# Substitutions in a minibinder against a dehydratase medium subunit

The target was the medium subunit of a dehydratase from Bacillota, and the sequence used may represent only one domain of it. The modelled binding site lay toward the C-terminal end of that sequence and consisted mostly of loops, with some strand and helix residues.

Target sequence: MRAYEEIKPAVVIYCEDENAGSAYLNRICEGLEEEGVPFEVVIKSGDEPEFMAQNAARDSRIGIGIFLGRDGTCLLQHTKMPYNMPVMKIHGRLASAGDYRRLGANAARLAKNVPLSF

Starting minibinder, 72 residues: QKFSEEQLEQFKETVKFFAKKFIQIFKQYKEEMKKAKKKGKKGEKAKKKFISQLIKMIIRFIQFLINFFNNN

Predicted complex (target, then binder):
């Protein structure tokens, strides 16, 4: 068996192509970076945000996923939550930049086992 | 009786998730109260934060229970 490179536990972010490099994505990443939690961004598209967030969580070794949709809708999810009850949801048309940063920070807090900030 | 094995497993895992969140809120409260006592303070800010976090998490847990039993 070959020696394995260290694989960091990471929050997985599924991001639709329209938001690759976007301010929305940058705000989420800032929230995660402030808390010092590693994350991976994967470009994926899908029509059902709740399933996309669930799949991102399942793709994460620590069970924490984020879906950022093309319209700015953003879901934070954990594998232990039902698909239709994300930990946090941002409605893109009503959201501020601070909301995306807070979602990223909450993803990190979830990973660090500290209370969430709604 | 109407619940599949998969539904019961999901229920157990979600309950464990919420239990962990309640424990985290309690632990944070204990730490903040300990810090307030070291500074000679009564910890009123920590108490209000604890109550707010607890109420919000109870509401989310109740929402989960309603969601689970209404969707079977």
């Amino acid at each position: 068996m070959r020696a394995y490179e260290e694989i960091k536990p990471a929050v997985v972010i599924y991001c639709e192509d329209e938001n690759a490099g976007s301010a929305y994505l940058n705000r989420i990443c800032e929230g995660l970076e402030e808390e010092g939690v590693p994350f991976e961004v994967v470009i994926k598209s899908g029509d059902e945000p709740e399933f996309m967030a669930q799949n991102a969580a399942r793709d994460s070794r620590i069970g924490i996923g984020i879906f950022l949709g093309r319209d700015g809708t953003c879901l934070l999810q954990h594998t232990k939550m039902p698909y239709n009850m994300p930990v946090m949801k941002i409605h893109g048309r009503l959201a501020s930049a601070g909301d995306y940063r807070r979602l990223g920070a909450n993803a990190a807090r979830l990973a660090k086992n500290v209370p969430l900030s709604f | 009786q109407k619940f599949s094995e998969e539904q019961l497993e999901q229920f157990k895992e979600t309950v464990k998730f919420f239990a962990k969140k309640f424990i985290q809120i309690f632990k944070q409260y204990k730490e903040e109260m300990k810090k307030a006592k070291k500074k000679g303070k009564k910890g009123e800010k920590a108490k209000k934060k604890f109550i707010s976090q607890l109420i919000k998490m109870i509401i989310r847990f109740i929402q989960f229970l309603i969601n689970f039993f209404n969707n079977n």

Two stretches of the target formed the site, one between H78 and M88 and the other between R109 and F118. The binder faced them with helices 1 and 2. All structures and binding effects described here were predicted computationally rather than measured. Each mutant was made from the best design so far and compared with it.

## I25P/N67Q

Binder residue I25, in helix 1, lightly touched target P115, while N67, in helix 2, hydrogen-bonded to target N84 and rested against M85. Replacing them with proline and glutamine greatly reduced predicted binding. The mutant could not be placed reliably on the target. Proline may have distorted helix 1, although its effect could not be separated from that of N67Q.

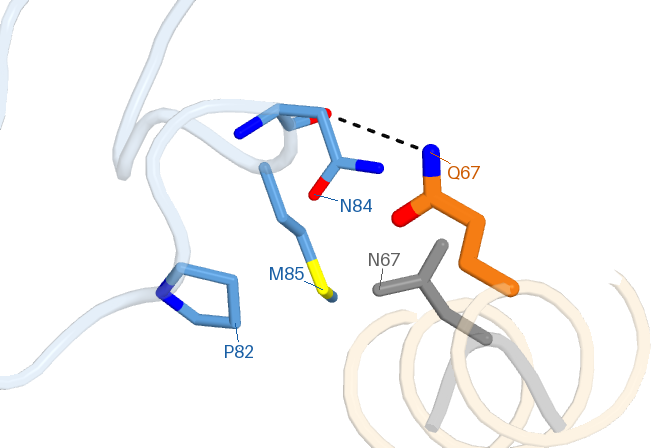
N67Q beside target P82, N84 and M85, with the old side chain in gray, the new one in orange and target residues in blue. Dashes in these pictures mark polar contacts in a single prediction; the text follows the consensus of the predictions, so the two can differ.

## F18L/N67D

This mutant put leucine in place of binder F18, which lay against target M81, and aspartate in place of N67, the partner of target N84 and M85. Predicted binding was reduced, and no dependable model of the complex emerged. Either a poorer fit against M81 or a negative charge beside the nonpolar M85 could have been responsible.

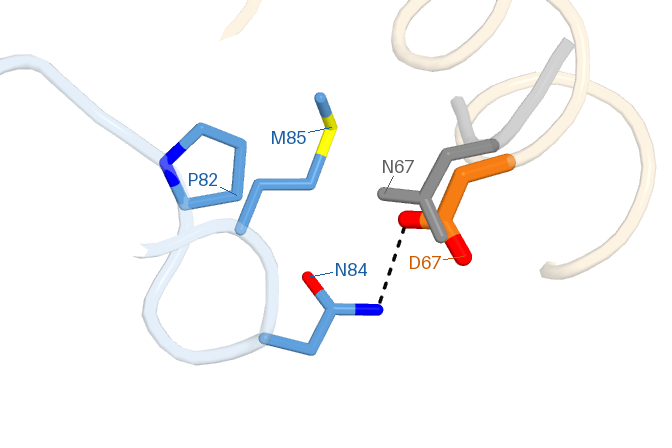
N67D with target P82, N84 and M85.

## F17N

Asparagine replaced F17 of helix 1, whose ring sat among target H78, K80, M81 and L110. This single substitution sharply reduced predicted binding and left the binder's position uncertain. A small polar amide probably could not stand in for the broad nonpolar face that phenylalanine presented to both stretches of the site.

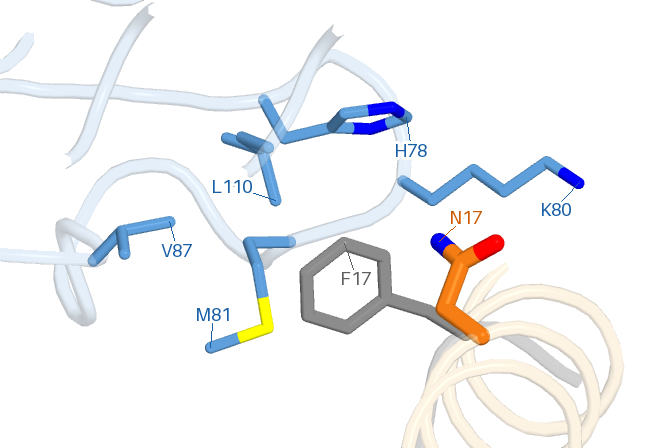
F17N, laid onto the earlier design's pose, among target H78, K80, M81, V87 and L110.

## K20T/N67W

Binder K20, which lay against target N113 and hydrogen-bonded to it, became threonine, and N67, beside target N84 and M85, became tryptophan. Predicted binding was essentially unchanged, so the starting design was retained.

T20 had no persistent partner. W67 lacked the hydrogen bond to N84 but spread across target P82, N84 and M85. Elsewhere, binder Q10 reached target P82, and binder R60 gained a hydrogen bond to the backbone of target V87. The gains and losses may have cancelled, or each may have been small.

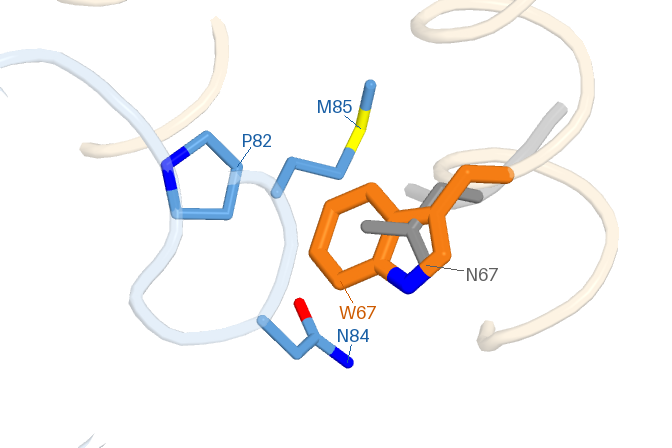
N67W with target P82, N84 and M85.

## F17L/F64Y

Two binder phenylalanines were substituted: F17, among target H78, K80, M81 and L110, and F64, which covered target P82 and M85 from helix 2. The result was a large reduction in predicted binding, with no trustworthy placement of the binder. Leucine may have filled the space around position 17 too poorly, consistent with F17N, but the added hydroxyl of Y64 could also have been unwelcome on a nonpolar patch.

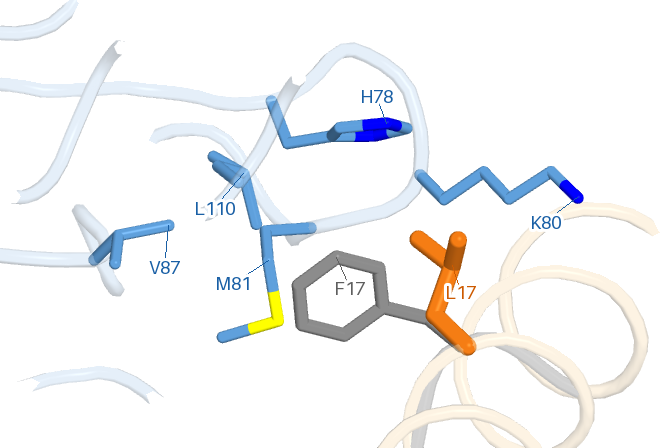
F17L, laid onto the earlier design's pose, with target H78, K80, M81, V87 and L110.

## Q24Y/R60Y

Tyrosine was introduced into both helices. Binder Q24 had touched target N113 and P115 and hydrogen-bonded to the side chain and backbone of N113, while R60 had bonded to the backbone of target P86. Predicted binding was strongly reduced, and the bound arrangement was unresolved. The ring may have been too bulky at position 24, or unable to reproduce arginine's long reach at position 60.

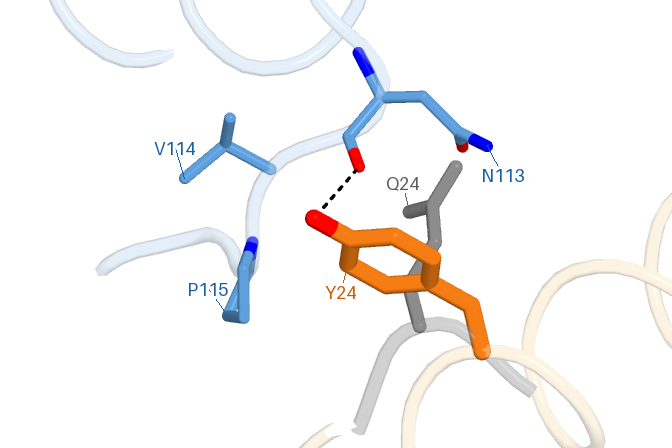
Q24Y beside target N113, V114 and P115.

## Q24A

Binder Q24 alone was shortened to alanine, removing the amide that bonded to target N113. Predicted binding was greatly improved, and this mutant became the best design so far.

A24 still touched target N113 and P115, and binder K21 took over from K20 as a hydrogen-bond partner of N113. A methyl group plausibly let helix 1 settle more comfortably against this loop, and alanine also favors helical structure. The glutamine's hydrogen bonds were apparently worth less than that fit.

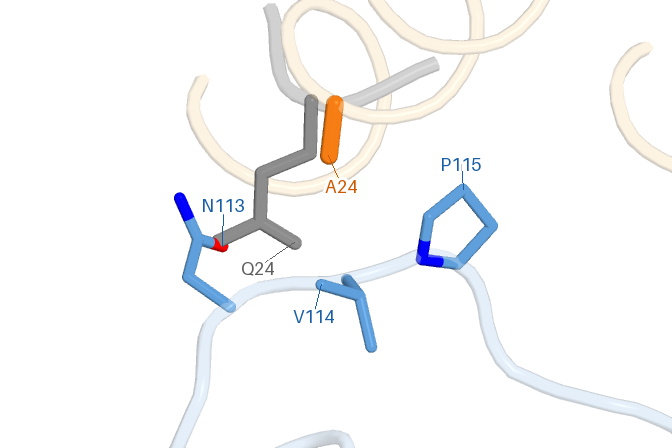
Q24A beside target N113, V114 and P115.

## K56P/Q63N

In helix 2, K56 rested against target F118 and Q63 grazed target M85. Changing them to proline and asparagine improved predicted binding, and both substitutions were carried forward with Q24A.

P56 and N63 kept much the same contacts as their predecessors. However, binder M57 and R60 now also met F118, and the hydrogen bond from R60 moved from the backbone of target P86 to that of V87. Proline usually disturbs a helix, but here it may have adjusted helix 2 toward F118. Neither substitution was tested alone.

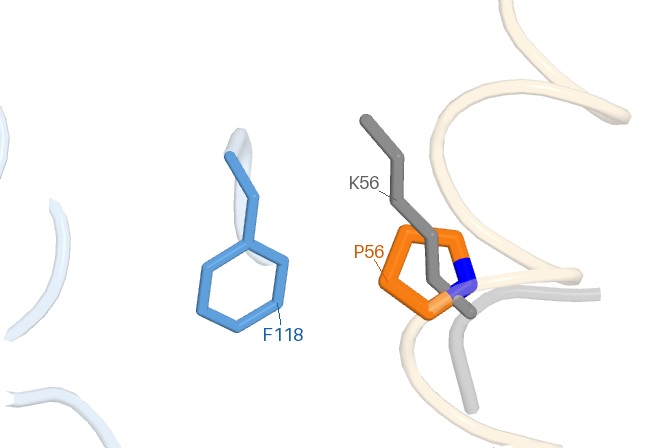
K56P next to target F118.

## T14L/A24L

Leucine replaced both T14, which hydrogen-bonded to the backbone of target K80, and A24, which sat against target N113 and P115. Predicted binding was greatly reduced, and the mutant had no well-defined position on the target. Leucine lacks threonine's hydrogen-bonding hydroxyl, and it also restored bulk at position 24. Either could account for the loss.

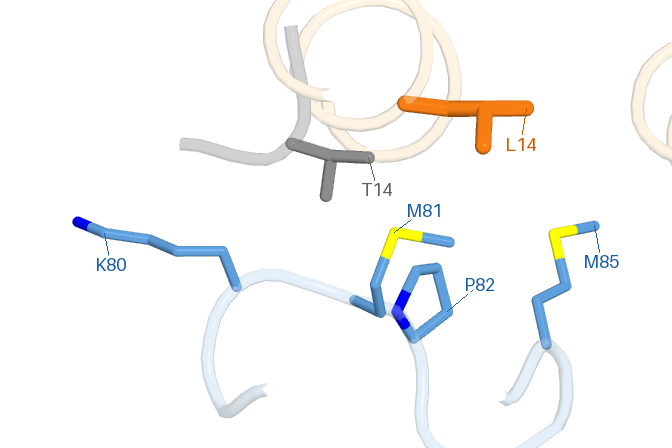
T14L with target K80, M81, P82 and M85.

## N63S/N67V

Two helix 2 asparagines near target M85 were substituted: N63, which brushed it, and N67, which lay against it. A steep reduction in predicted binding followed. Neither S63 nor V67 held a lasting contact, and the distant salt bridge between binder E13 and target K80 disappeared. This suggested that losing the hold on M85 had shifted the binder more widely.

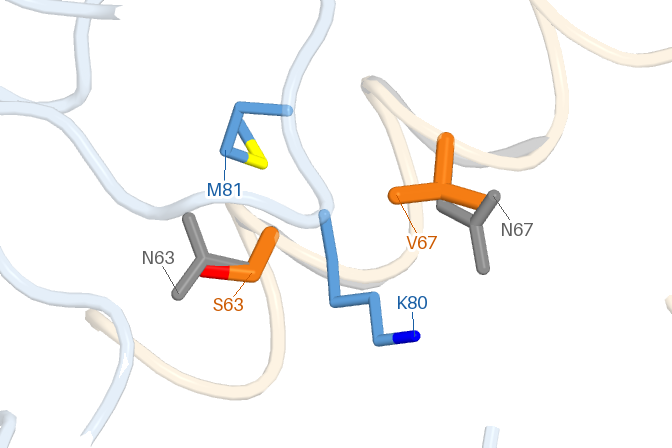
N63S/N67V, with the old binder laid onto the new pose and target K80 and M81 drawn.

## E13D/K20R

Both substitutions preserved charge in helix 1, where E13 formed a salt bridge with target K80 and K20 touched target N113. Predicted binding stayed about the same, and the pair was not kept.

R20 still met N113, while the shorter D13 touched K80 without the salt bridge. Binder T14 gained a backbone-to-backbone hydrogen bond with K80 and a contact with target P82, which may have compensated.

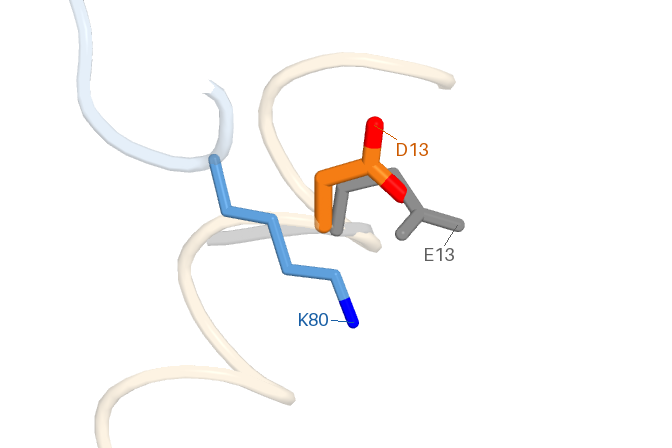
E13D beside target K80.

## K20L

Binder K20, lying against target N113, was changed to the uncharged leucine. This made no appreciable difference to predicted binding, and lysine was retained. L20 only skimmed N113. Together with the threonine and arginine mutants, this implied that position 20 contributed little.

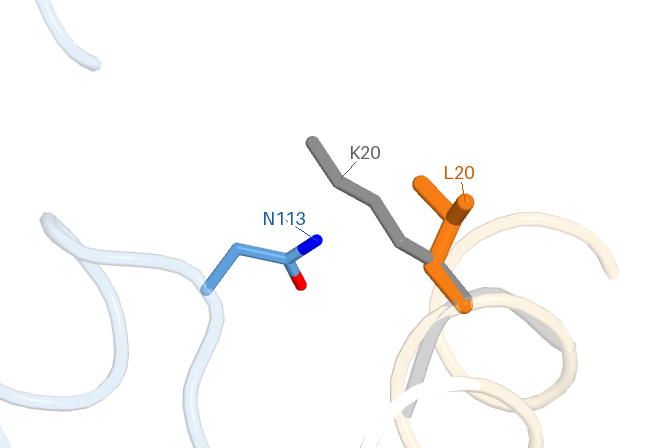
K20L beside target N113.

## K21Q/N67W

Glutamine replaced binder K21, which touched target L110 and hydrogen-bonded to N113, and tryptophan replaced N67 beside target M85. Predicted binding was improved, and both substitutions joined the best design so far.

Q21 made only glancing contact with target L110 and L116, whereas W67 covered P82 and M85. Binder F17 also reached target V87, A24 met target V114, and Q53 bonded to the backbone of target L116. An indole ring suits a proline and methionine surface, but N67W had brought no gain alongside K20T. The benefit may therefore have depended on K21Q or on the substitutions adopted in between.

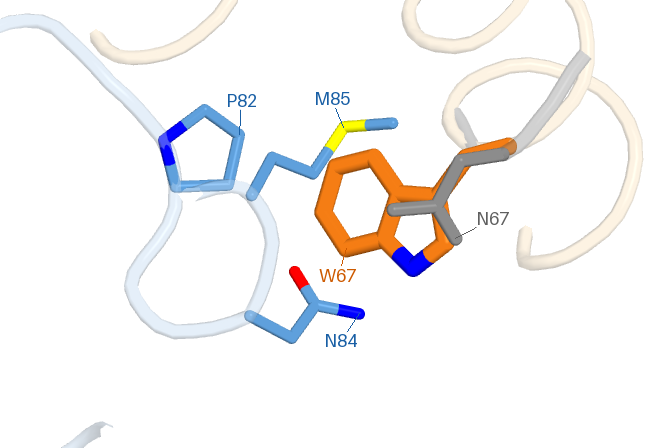
N67W, made together with K21Q, beside target P82, N84 and M85.

## F18M/Q21W

Binder F18, against target M81, became methionine, and Q21, at the fringe of target L110 and L116, became tryptophan. The pair reduced predicted binding.

M18 still touched M81 and W21 reached target V87, but target L116 lost both its hydrogen bond with binder Q53 and its contact with M57. The large indole may have displaced helix 2 from that loop, although losing the ring at position 18 could also have mattered.

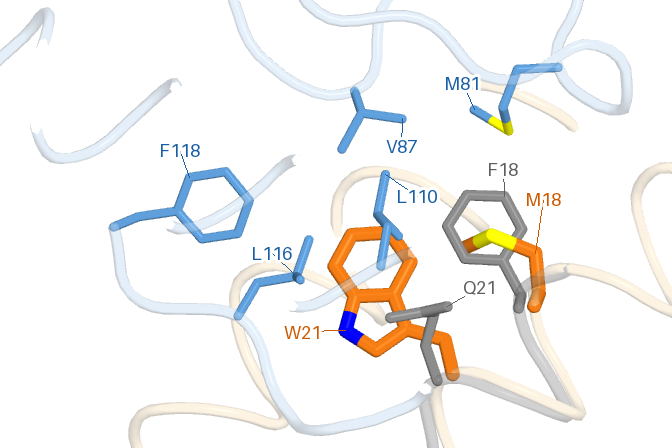
F18M/Q21W with target M81, V87, L110, L116 and F118.

## F18V/Q21I

The same binder positions, F18 on target M81 and Q21 near L110 and L116, next received β-branched side chains. Predicted binding was greatly reduced.

The binder adopted a different pose, with V18 against target M81, P82 and M85 and I21 against M81 and V87. These new nonpolar contacts probably came at the expense of a better overall fit.

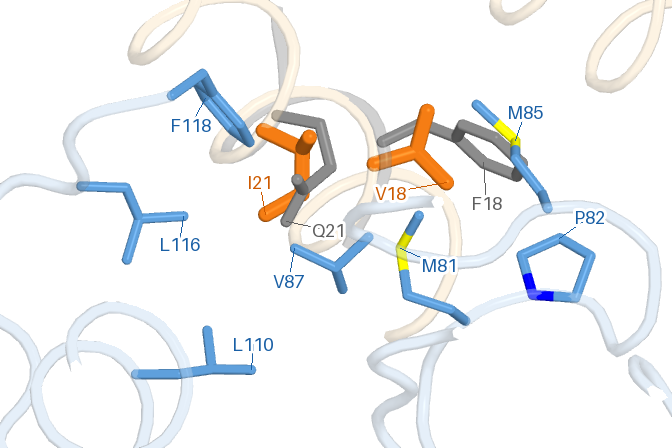
F18V/Q21I, with the old binder laid onto the new pose, among target M81, P82, M85, V87, L110, L116 and F118.

## K38G

Glycine replaced K38, a helix 1 residue with no regular partner on the target. Predicted binding was effectively unchanged, and the substitution was not adopted. G38 likewise made no sustained contact, so any added flexibility presumably lay too far from the interface to matter.

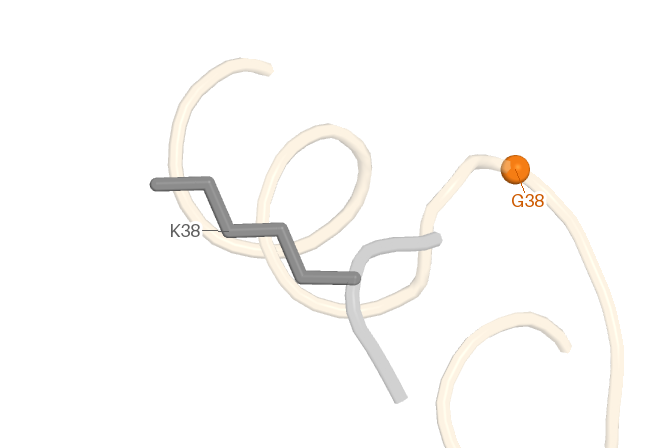
K38G, with the old binder laid onto the new pose and no target residue near enough to draw.

## K16E

This substitution reversed the charge of binder K16, which had no consistent target contact. Predicted binding remained about level, and lysine stayed. E16 did form a salt bridge with target K80, but such pairs often yield little where water competes for the charges, and K80 already had a partner in binder E13.

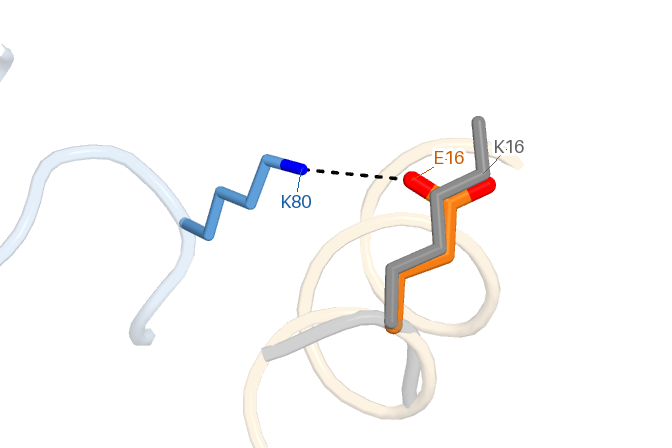
K16E beside target K80.

## E13D/K16E

The charge reversal at the unengaged K16 was combined with shortening E13, the binder's salt-bridge partner for target K80. There was little change in predicted binding, and neither substitution was kept.

E16 took over the salt bridge, D13 simply touched K80, and binder K20 lost contact with target N113. An acid at either position seemed to serve K80 about equally.

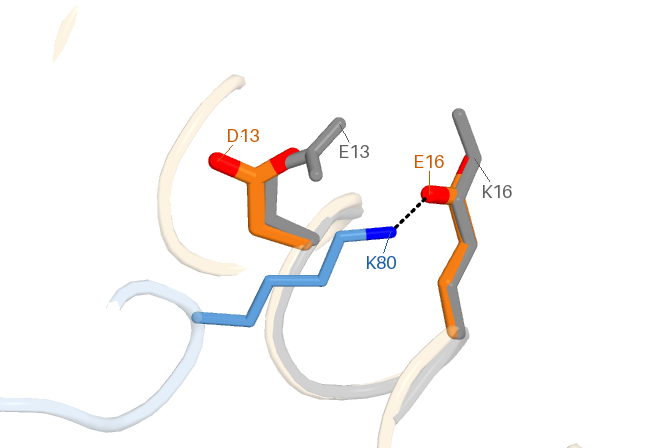
E13D/K16E around target K80.

## E13D

Binder E13, which lay against target K80 and paired with its charge, was shortened to aspartate on its own. Predicted binding was practically unchanged, and glutamate was retained. Here D13 kept both the contact and the salt bridge, perhaps because the flexible lysine could accommodate the shorter acid.

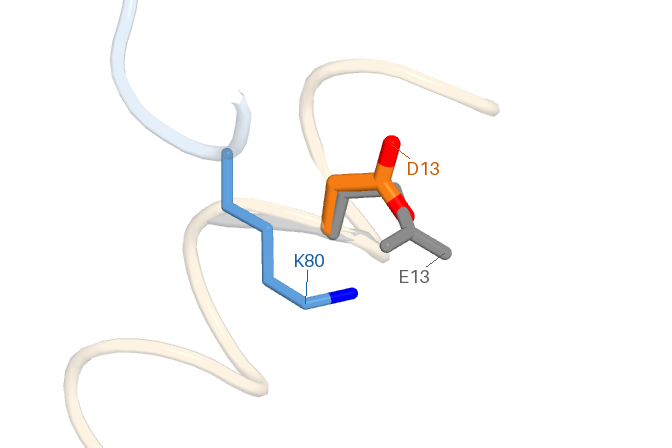
The single substitution E13D beside target K80.

## The final design and what the target favors

The best design overall was K21Q/Q24A/K56P/Q63N/N67W. Its predicted binding was greatly improved over that of the starting design, and its interface was modelled with confidence.

Final sequence: QKFSEEQLEQFKETVKFFAKQFIAIFKQYKEEMKKAKKKGKKGEKAKKKFISQLIPMIIRFINFLIWFFNNN

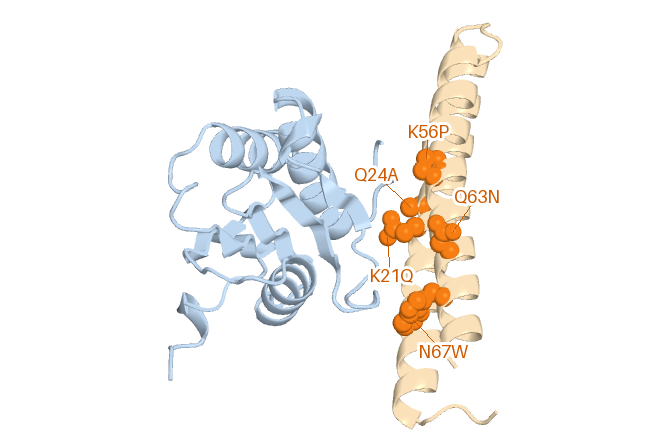
The final complex, with the target in pale blue, the binder in pale orange and side chains that differ from the start as orange spheres.

The predictions favored a largely nonpolar interface, with large and small side chains in particular places. The clearest evidence came from single substitutions in helix 1. Phenylalanine was strongly preferred to asparagine at binder position 17, where it met target H78, K80, M81, V87 and L110. Alanine was strongly preferred to glutamine at position 24, facing the target's N113–P115 loop.

Paired substitutions gave less direct support for binder F18 against target M81, F64 and W67 over target P82 and M85, and glutamine rather than a bulky nonpolar residue at position 21. In the favored arrangement, binder P56, M57 and R60 gathered around target F118. Polar residues bonded to the target's backbone: Q10 and T14 to K80, Q53 to L116, and R60 to V87. Binder position 13 accepted either acid, positions 16, 20 and 38 tolerated the changes tried, and an extra salt bridge to K80 brought no evident gain.

The predictions disfavored mutants that removed the rings at binder positions 17 or 18, or placed leucine or tyrosine at 24. T14L, I25P, R60Y, N63S, F64Y, and glutamine, aspartate or valine at 67 also warrant caution, although each appeared only as part of a pair that reduced predicted binding.